# Reshaping a minibinder against a CBM6 domain-containing protein

The target is a CBM6 domain-containing protein from a Myxococcales bacterium, possibly a single domain of it: MATKANFEVIWFYQHLGDNEGDLPTNAQWEGDATSERVFHIEGRPTGTGYITLQVYDVEQNDHQIKINGRFLPGYDIRPSGTKTWATWTDVIEHDVLRQGRNTIQIVRNRSDHDNFIIDNVIVHWKEQG

Its binding site lies mostly on beta strands, mixing hydrophobic and aromatic residues (Phe7, Tyr50, Ile122) with polar ones (Thr52, Gln54, Thr87) and charges (Glu8, Asp90, Lys126).

We start from a helical minibinder of 78 residues: RRRRRDVEEFIEDLIEFAKDIIEKIKEGLLSPRKRNEGFRALLFIIRALYEQFDVFRDDDDLRQAVREAIAAYLRLRR

Co-folded model of the target and the binder:
């Protein structure tokens, strides 16, 4: 049984923060958390996956990624710098992704005043079947 | 907190994902939507690889593999 690589792009372009007016943008205001997006994995995920995020104006590093209802442990969205785009990639531990329906959501830390945009998120995995 | 071995594995996995996407695009195996998503994914992989430059700049094998993936991507974009 050969494994094969696969990927999925999840589109957000959503503005998170505590005050919509603090970051002028045409991204959709969502406040404390993005909408929840669904993506599908046909085969059985094996090993480590990866998540790539495109973010704008992130100044704090304590925002979280939720996959399948669970926060990724120890993961922070790294600062991009004021009014700056950045792309970060990090690890999805084995057994987080599952065959079939998966969900993803970005959740800001409510204890700060950071206003930022999450654009594309890309999930990469290897699968059997 | 990433150790050097873990970062080298990460780089190798990114190269593998890039090569797979490039091959699928070249062979016409992706729908138009997935093909466009593939080009975006390749761009993000390349950006992630540049962030790891200090790890691979003195490793001739990784450096060559990264260079080949970038060249293949640029040729694909023409």
């Amino acid at each position: 049984m050969a494994t094969k690589a696969n990927f999925e792009v999840i589109w957000f372009y959503q503005h998170l923060g505590d005050n919509e007016g603090d970051l002028p943008t045409n991204a959709q205001w969502e406040g404390d958390a993005t909408s929840e997006r669904v993506f599908h994995i046909e085969g059985r995920p094996t090993g480590t996956g990866y998540i790539t995020l495109q973010v704008y104006d992130v100044e704090q590093n304590d925002h979280q990624i939720k996959i399948n209802g669970r926060f990724l442990p120890g993961y922070d969205i790294r600062p991009s710098g004021t009014k700056t785009w950045a792309t970060w990639t990090d690890v999805i531990e084995h057994d987080v992704l599952r065959q079939g329906r998966n969900t993803i959501q970005i959740v800001r830390n409510r204890s700060d005043h950071d206003n930022f945009i999450i654009d594309n998120v890309i999930v990469h995995w290897k699968e059997q079947g | 907190r990433r150790r050097r071995r873990d970062v080298e594995e990460f780089i190798e996995d990114l190269i593998e994902f890039a090569k797979d996407i490039i091959e699928k695009i070249k062979e016409g195996l992706l729908s138009p939507r997935k093909r466009n998503e593939g080009f975006r994914a390749l761009l993000f992989i390349i950006r992630a690889l540049y962030e790891q430059f200090d790890v691979f700049r003195d490793d001739d094998d990784l450096r060559q593999a990264v260079r080949e993936a970038i060249a293949a991507y640029l040729r694909l974009r023409r």

Every structure and every effect on binding here comes from computation, not experiment. Each variant is compared with the baseline, the best design so far, and its mutations carry forward only if it improves on that design.

## p.Glu16Asp/p.Phe17Leu/p.Lys34Arg

Do these mutations weaken the interaction?

Prediction: Yes, severely.

In the baseline, binder Phe17 nestles among target Ala5, Tyr50, His124, Trp125 and Lys126, while binder Glu16 and Lys34 pair with target Lys126 and Glu8. The variant cannot be placed reliably, so poorer filling by leucine is only a possible cause.

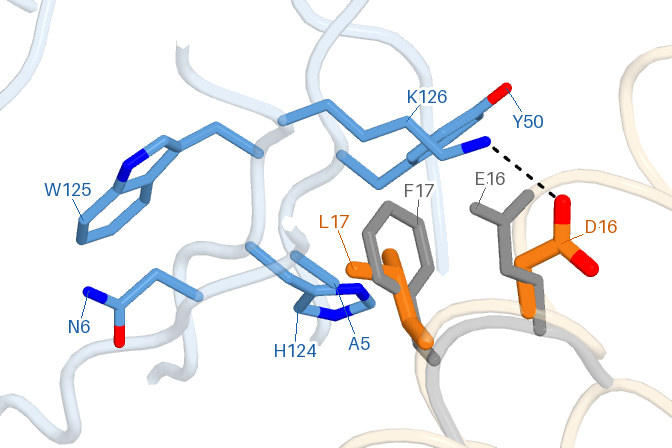
Mutations p.Phe17Leu/p.Glu16Asp, old side chains gray and new orange, beside target Tyr50, His124 and Lys126 in blue. Here and below, any dashes link polar atoms that lie close in one sampled model; only those that persist from model to model count as bonds in the text.

## p.Glu16Arg/p.Phe17Met/p.Glu51Ser

Is this variant affinity-enhancing, affinity-reducing or affinity-neutral?

Prediction: Affinity-reducing.

Its binding geometry is uncertain. Binder Glu51 only grazes the target, so the likelier costs are losing the Phe17 ring and putting a positive charge near target Lys126.

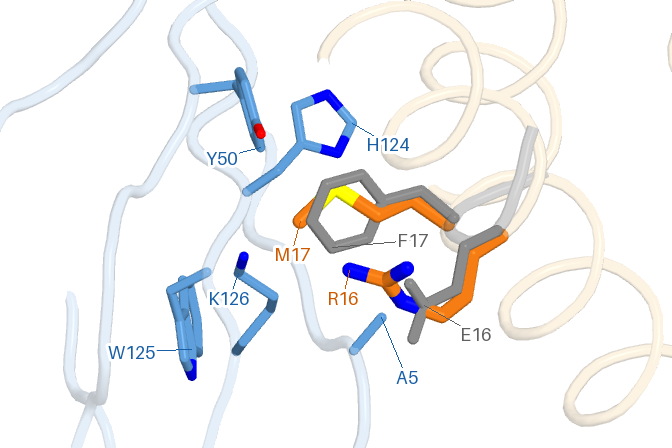
Mutations p.Phe17Met/p.Glu16Arg beside target Tyr50 and Lys126.

## p.Arg2Lys/p.Ile21Leu/p.Ala41Gln

Would these mutations disrupt binding?

Prediction: Yes, badly.

Binder Ile21 and Ala41 both meet target Phe7, and the alanine also touches target Ile122. Glutamine may be too bulky there, though no dependable model shows it.

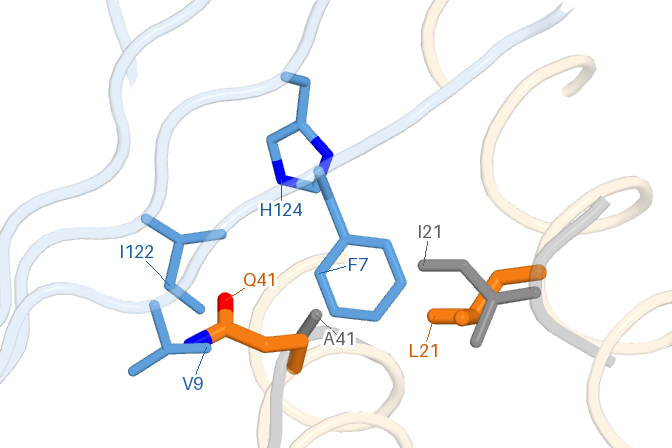
Mutations p.Ala41Gln/p.Ile21Leu overlaid on the baseline pose, near target Phe7 and Ile122.

## p.Asp13Ala/p.Arg40Met/p.Phe44Gln

Does this variant improve binding, or is it a liability?

Prediction: It improves binding and becomes the baseline.

Binder Gln44 keeps much of phenylalanine's packing and adds hydrogen bonds to target Thr52, Gln54 and the Asn120 backbone, suggesting that an amide suits this polar patch. Binder Ala13 and Met40 give up polar interactions but still rest against target Tyr50 and Trp11, respectively. No single mutation can take the credit.

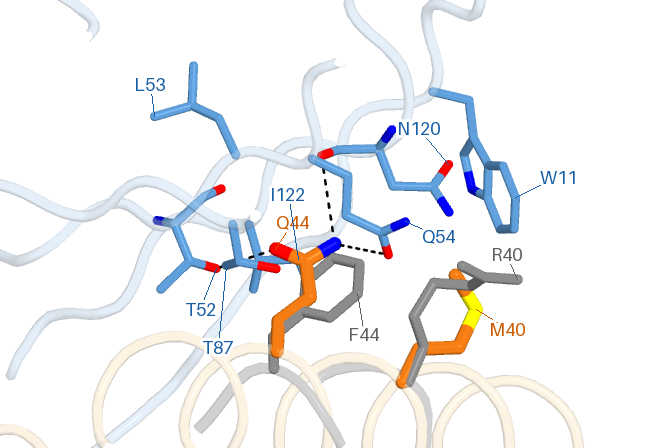
Mutations p.Phe44Gln/p.Arg40Met among target Trp11, Thr52, Gln54 and Asn120.

## p.Asp20Ile/p.Ile21His/p.Glu37Arg

With these mutations, would the binder hold on more firmly?

Prediction: No, far less firmly.

Binder Glu37 sits near target Glu8, so reversing its charge looks attractive. But binder Asp20 and Ile21 cover target Ala5 and Phe7, and disturbing that packing may outweigh any benefit. The variant's placement remains unresolved.

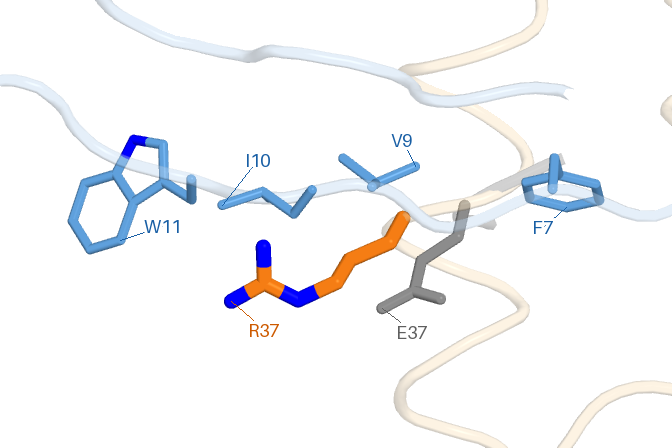
Mutation p.Glu37Arg near target Phe7, Val9 and Trp11.

## p.Arg2Tyr/p.Arg3Thr/p.Phe10Ile

Does this combination weaken the interaction?

Prediction: No, the interaction tightens, giving a new baseline.

In the binder's opening loop, neither arginine has a steady partner. Tyr2 now lies against target Tyr75 and hydrogen-bonds to target Asp90 and the Thr89 backbone, plausibly anchoring the loop. Binder Thr3 stays free, while Ile10 preserves packing with target Tyr50, Thr89 and Val91.

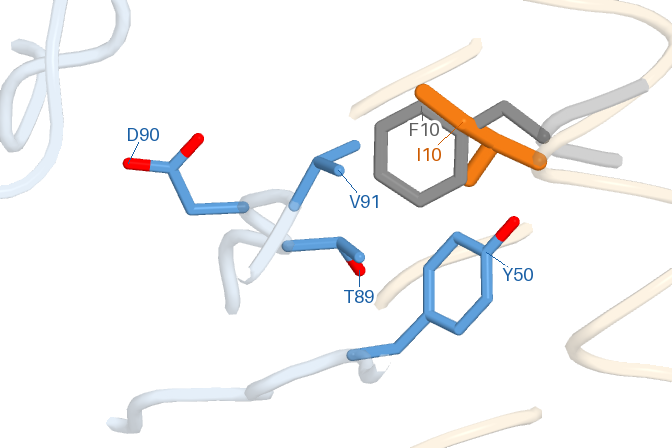
Mutation p.Phe10Ile beside target Tyr50, Thr89 and Val91.

## p.Tyr2Ile/p.Arg33Lys/p.Arg47Ser

How would you categorise this variant's effect on affinity?

Prediction: Affinity-neutral, so the baseline stays.

The binder loses Tyr2's hydrogen bonds, Arg33's salt bridge to target Glu8 and Arg47's hydrogen bond to target Gln54. Binder Gln44 gains packing against that glutamine, but the contacts do not really explain the tolerance.

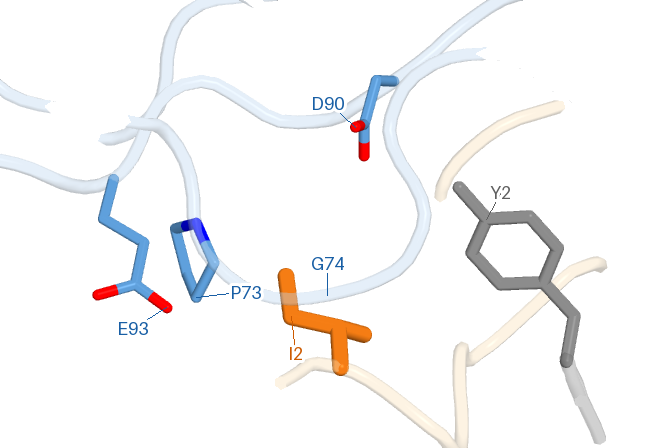
Mutation p.Tyr2Ile near target Gly74 and Asp90, with the old binder overlaid on the new pose.

## p.Lys34Leu/p.Gln44Ile/p.Arg47Met

Would these hydrophobic replacements disrupt binding?

Prediction: Yes, binding suffers.

All three helix 2 positions still touch the target, but their side chains can no longer bond to target Glu8, Thr52, Gln54 or the Phe7 backbone. Packing alone seems a poor substitute.

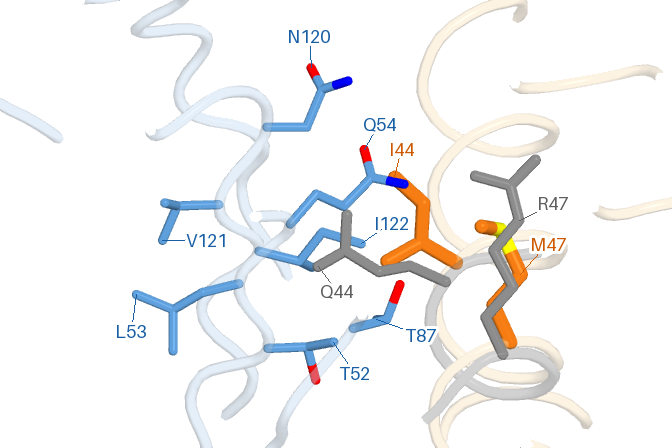
Mutations p.Gln44Ile/p.Arg47Met among target Thr52, Gln54 and Thr87.

## p.Phe17Asn/p.Lys34Trp/p.Ala48His

Is this variant an improvement or a liability?

Prediction: A serious liability.

No trustworthy complex emerges. Removing the binder's Phe17 ring and Lys34 charge probably costs packing and a salt bridge, while His48 may crowd target Thr87 and Thr89.

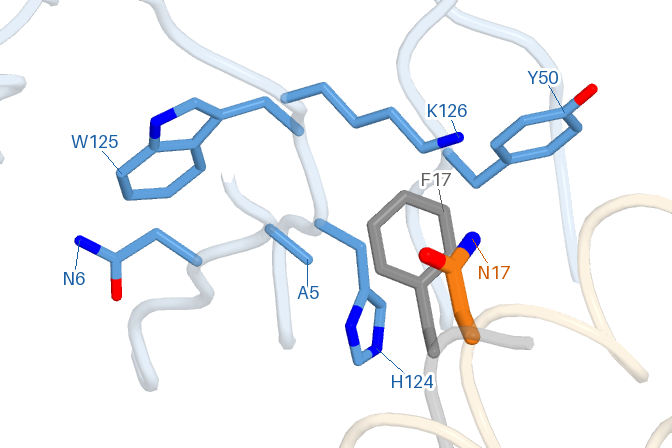
Mutation p.Phe17Asn overlaid on the baseline pose, near target Tyr50 and His124.

## p.Ala13Pro/p.Lys34Glu/p.Gln52Trp

Would this variant grip the target more firmly?

Prediction: No, much less firmly.

Without a reliable structure, we can only infer why. Proline may distort binder helix 1, Glu34 may repel target Glu8, and tryptophan may not reproduce binder Gln52's hydrogen bonds to target Thr89.

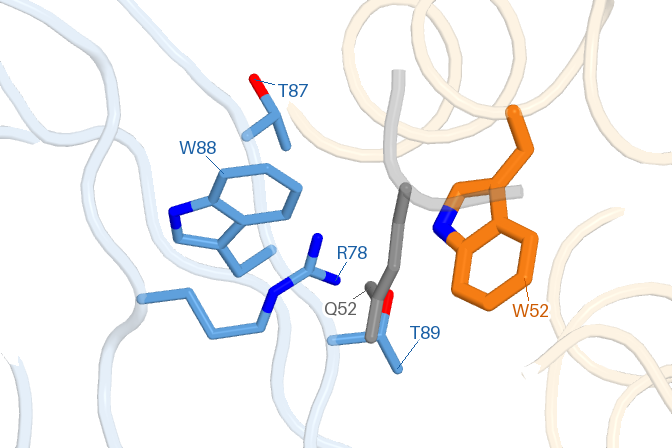
Mutation p.Gln52Trp overlaid on the baseline pose, near target Trp88 and Thr89.

## p.Phe17Tyr/p.Ala48Asn/p.Gln52His

Do these mutations loosen the interaction?

Prediction: Yes, they weaken it.

Binder Tyr17 keeps phenylalanine's neighbours, Asn48 adds hydrogen bonds, and His52 trades target Thr89 for the Thr87 backbone. The contacts reveal no clear cause, although burying extra polar groups can be costly.

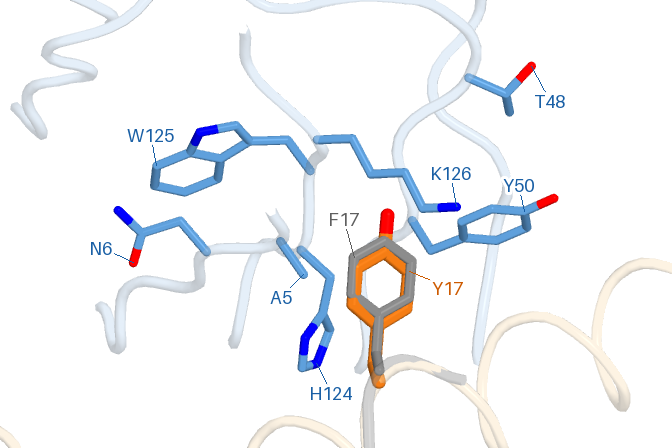
Mutation p.Phe17Tyr among target Ala5, Tyr50 and His124.

## p.Ile21Met/p.Glu37Pro/p.Ile45Glu

Does this variant enhance affinity, reduce it or leave it alone?

Prediction: It reduces affinity sharply.

The bound arrangement is unclear. Proline may kink binder helix 2, Glu45 puts charge where isoleucine meets target His124, and Met21 may fit target Phe7 less well.

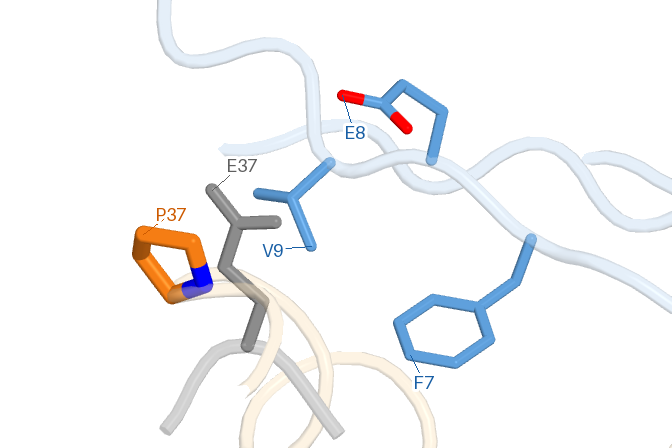
Mutation p.Glu37Pro overlaid on the baseline pose, near target Glu8 and Val9.

## p.Glu9Asp/p.Glu37Gln/p.Glu51Asn

Would this combination disrupt binding?

Prediction: No, binding looks undisturbed, and the baseline stays.

Binder Gln37 still touches target Val9 and removes the like-charge pairing with target Glu8. Lost hydrogen bonds from binder positions 51 and 52 may offset that relief. Binder position 9 only brushes target Tyr50 either way.

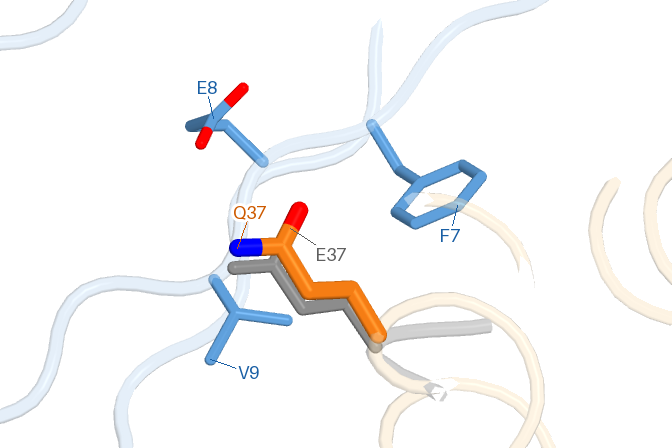
Mutation p.Glu37Gln beside target Glu8 and Val9.

## p.Glu9Asp/p.Leu14Thr/p.Arg33Ile

Do these mutations help binding, or are they a liability?

Prediction: They are a major liability.

The variant finds no convincing placement. Neutral variants already include Asp9 or lack Arg33's salt bridge, so suspicion falls on binder Leu14, which touches target Thr89. Threonine is smaller and less suited to a helix, though Ile33 could also contribute.

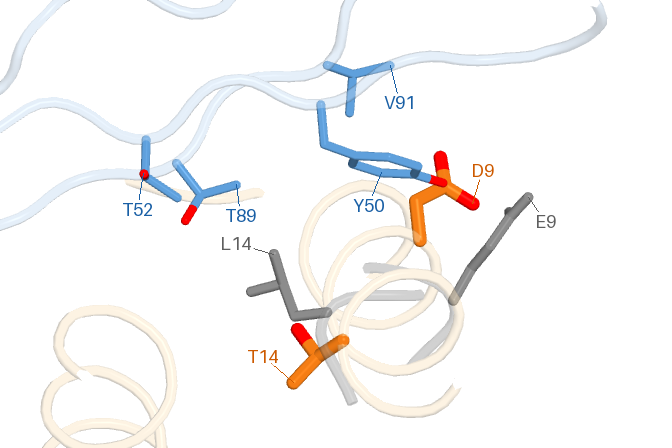
Mutations p.Leu14Thr/p.Glu9Asp overlaid on the baseline pose, near target Tyr50 and Thr89.

## p.Lys34Arg/p.Leu42Ile/p.Arg47Asp

Would the binder hold on more firmly with these mutations?

Prediction: Yes, more firmly, and this becomes the baseline.

Binder Arg34 keeps lysine's contacts with target Phe7 and Glu8, and its broader guanidinium group adds a hydrogen bond to target Asn6. Binder Asp47 exchanges a bond to target Gln54 for bonds to the side chain and backbone of target Thr87. Together these may outweigh losses elsewhere, including binder Arg33's salt bridge. Binder Ile42 makes no steady target contact.

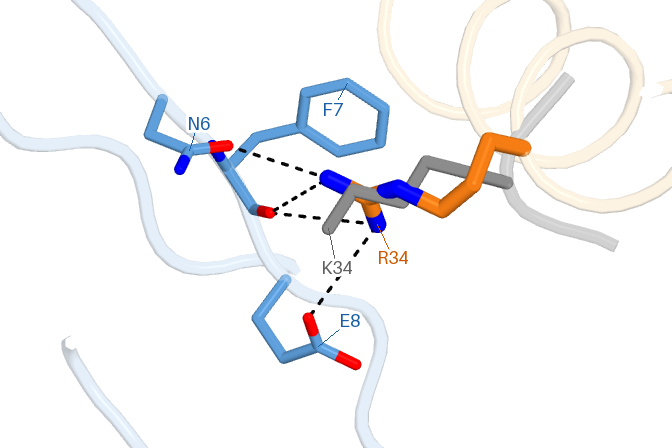
Mutation p.Lys34Arg beside target Asn6, Phe7 and Glu8.

## p.Ile11Leu/p.Lys24Gln/p.Gln52Glu

Does this variant weaken the interaction?

Prediction: No, it is essentially unaffected, and the baseline stays.

Binder Gln24 preserves a hydrogen bond to the target's Ala5 backbone, and Leu11 scarcely reaches the target. Binder Glu52 leaves target Thr89 and pairs with target Arg78, while the binder's own Arg78 loses target Asp119. These changes may cancel.

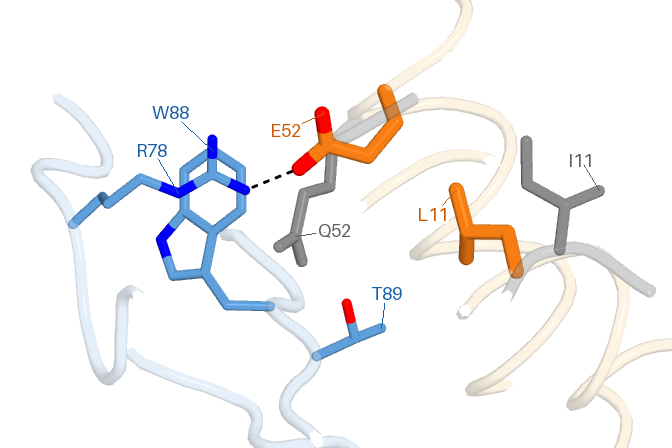
Mutations p.Gln52Glu/p.Ile11Leu near target Arg78, Trp88 and Thr89.

## p.Phe17Ile/p.Leu74Ile/p.Arg77Thr

Which is this: affinity-enhancing, affinity-reducing or affinity-neutral?

Prediction: Affinity-reducing.

Binder Ile17 reaches target Tyr50 and His124 but loses Ala5, Trp125 and Lys126. On binder helix 3, Ile74 swaps target Asn120 for Trp85, and Thr77 loses target Trp11. Thinner packing at both sites is the likely cause.

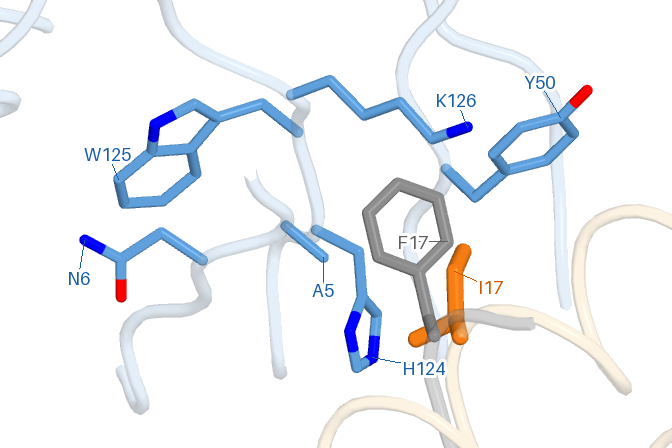
Mutation p.Phe17Ile among target Ala5, Tyr50 and His124.

## What this target wants

The best design carries p.Arg2Tyr/p.Arg3Thr/p.Phe10Ile/p.Asp13Ala/p.Lys34Arg/p.Arg40Met/p.Leu42Ile/p.Phe44Gln/p.Arg47Asp. Its interface is confidently modelled, and its predicted binding is far better than the starting design's: RYTRRDVEEIIEALIEFAKDIIEKIKEGLLSPRRRNEGFMAILQIIDALYEQFDVFRDDDDLRQAVREAIAAYLRLRR

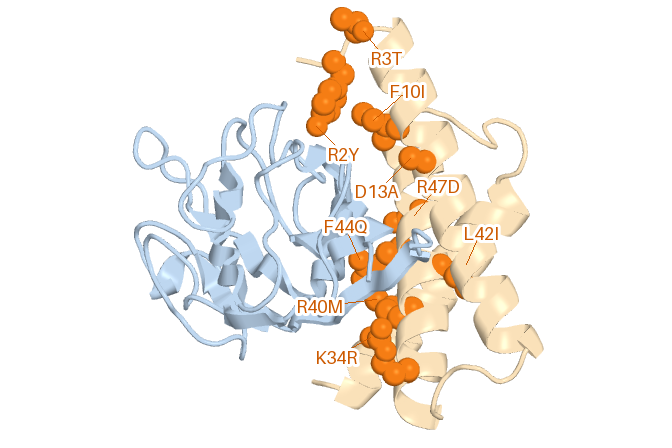
The final complex, target pale blue and binder pale orange, with mutated side chains as orange spheres.

Because mutations arrive in groups, preferences at single positions remain inferences. On binder helix 1, the predictions favor a hydrophobic face: Ile10, Ala13, Leu14 and Phe17 around target Tyr50, and Ile21 against target Phe7. Every variant replacing Phe17 fares worse, even with tyrosine.

On binder helix 2, they favor small Ala41 and nonpolar Ile45 amid hydrogen-bonding side chains: positive Arg34 by target Asn6 and Glu8, Gln44 by target Thr52, and Asp47 by target Thr87. Binder Leu74 and Arg77 add packing from helix 3, while positions 2, 9, 24 and 51 appear more forgiving.

The predictions disfavor proline within these helices, bulk at binder position 41, loss of the positive charge at 34, and polar replacements along the hydrophobic face.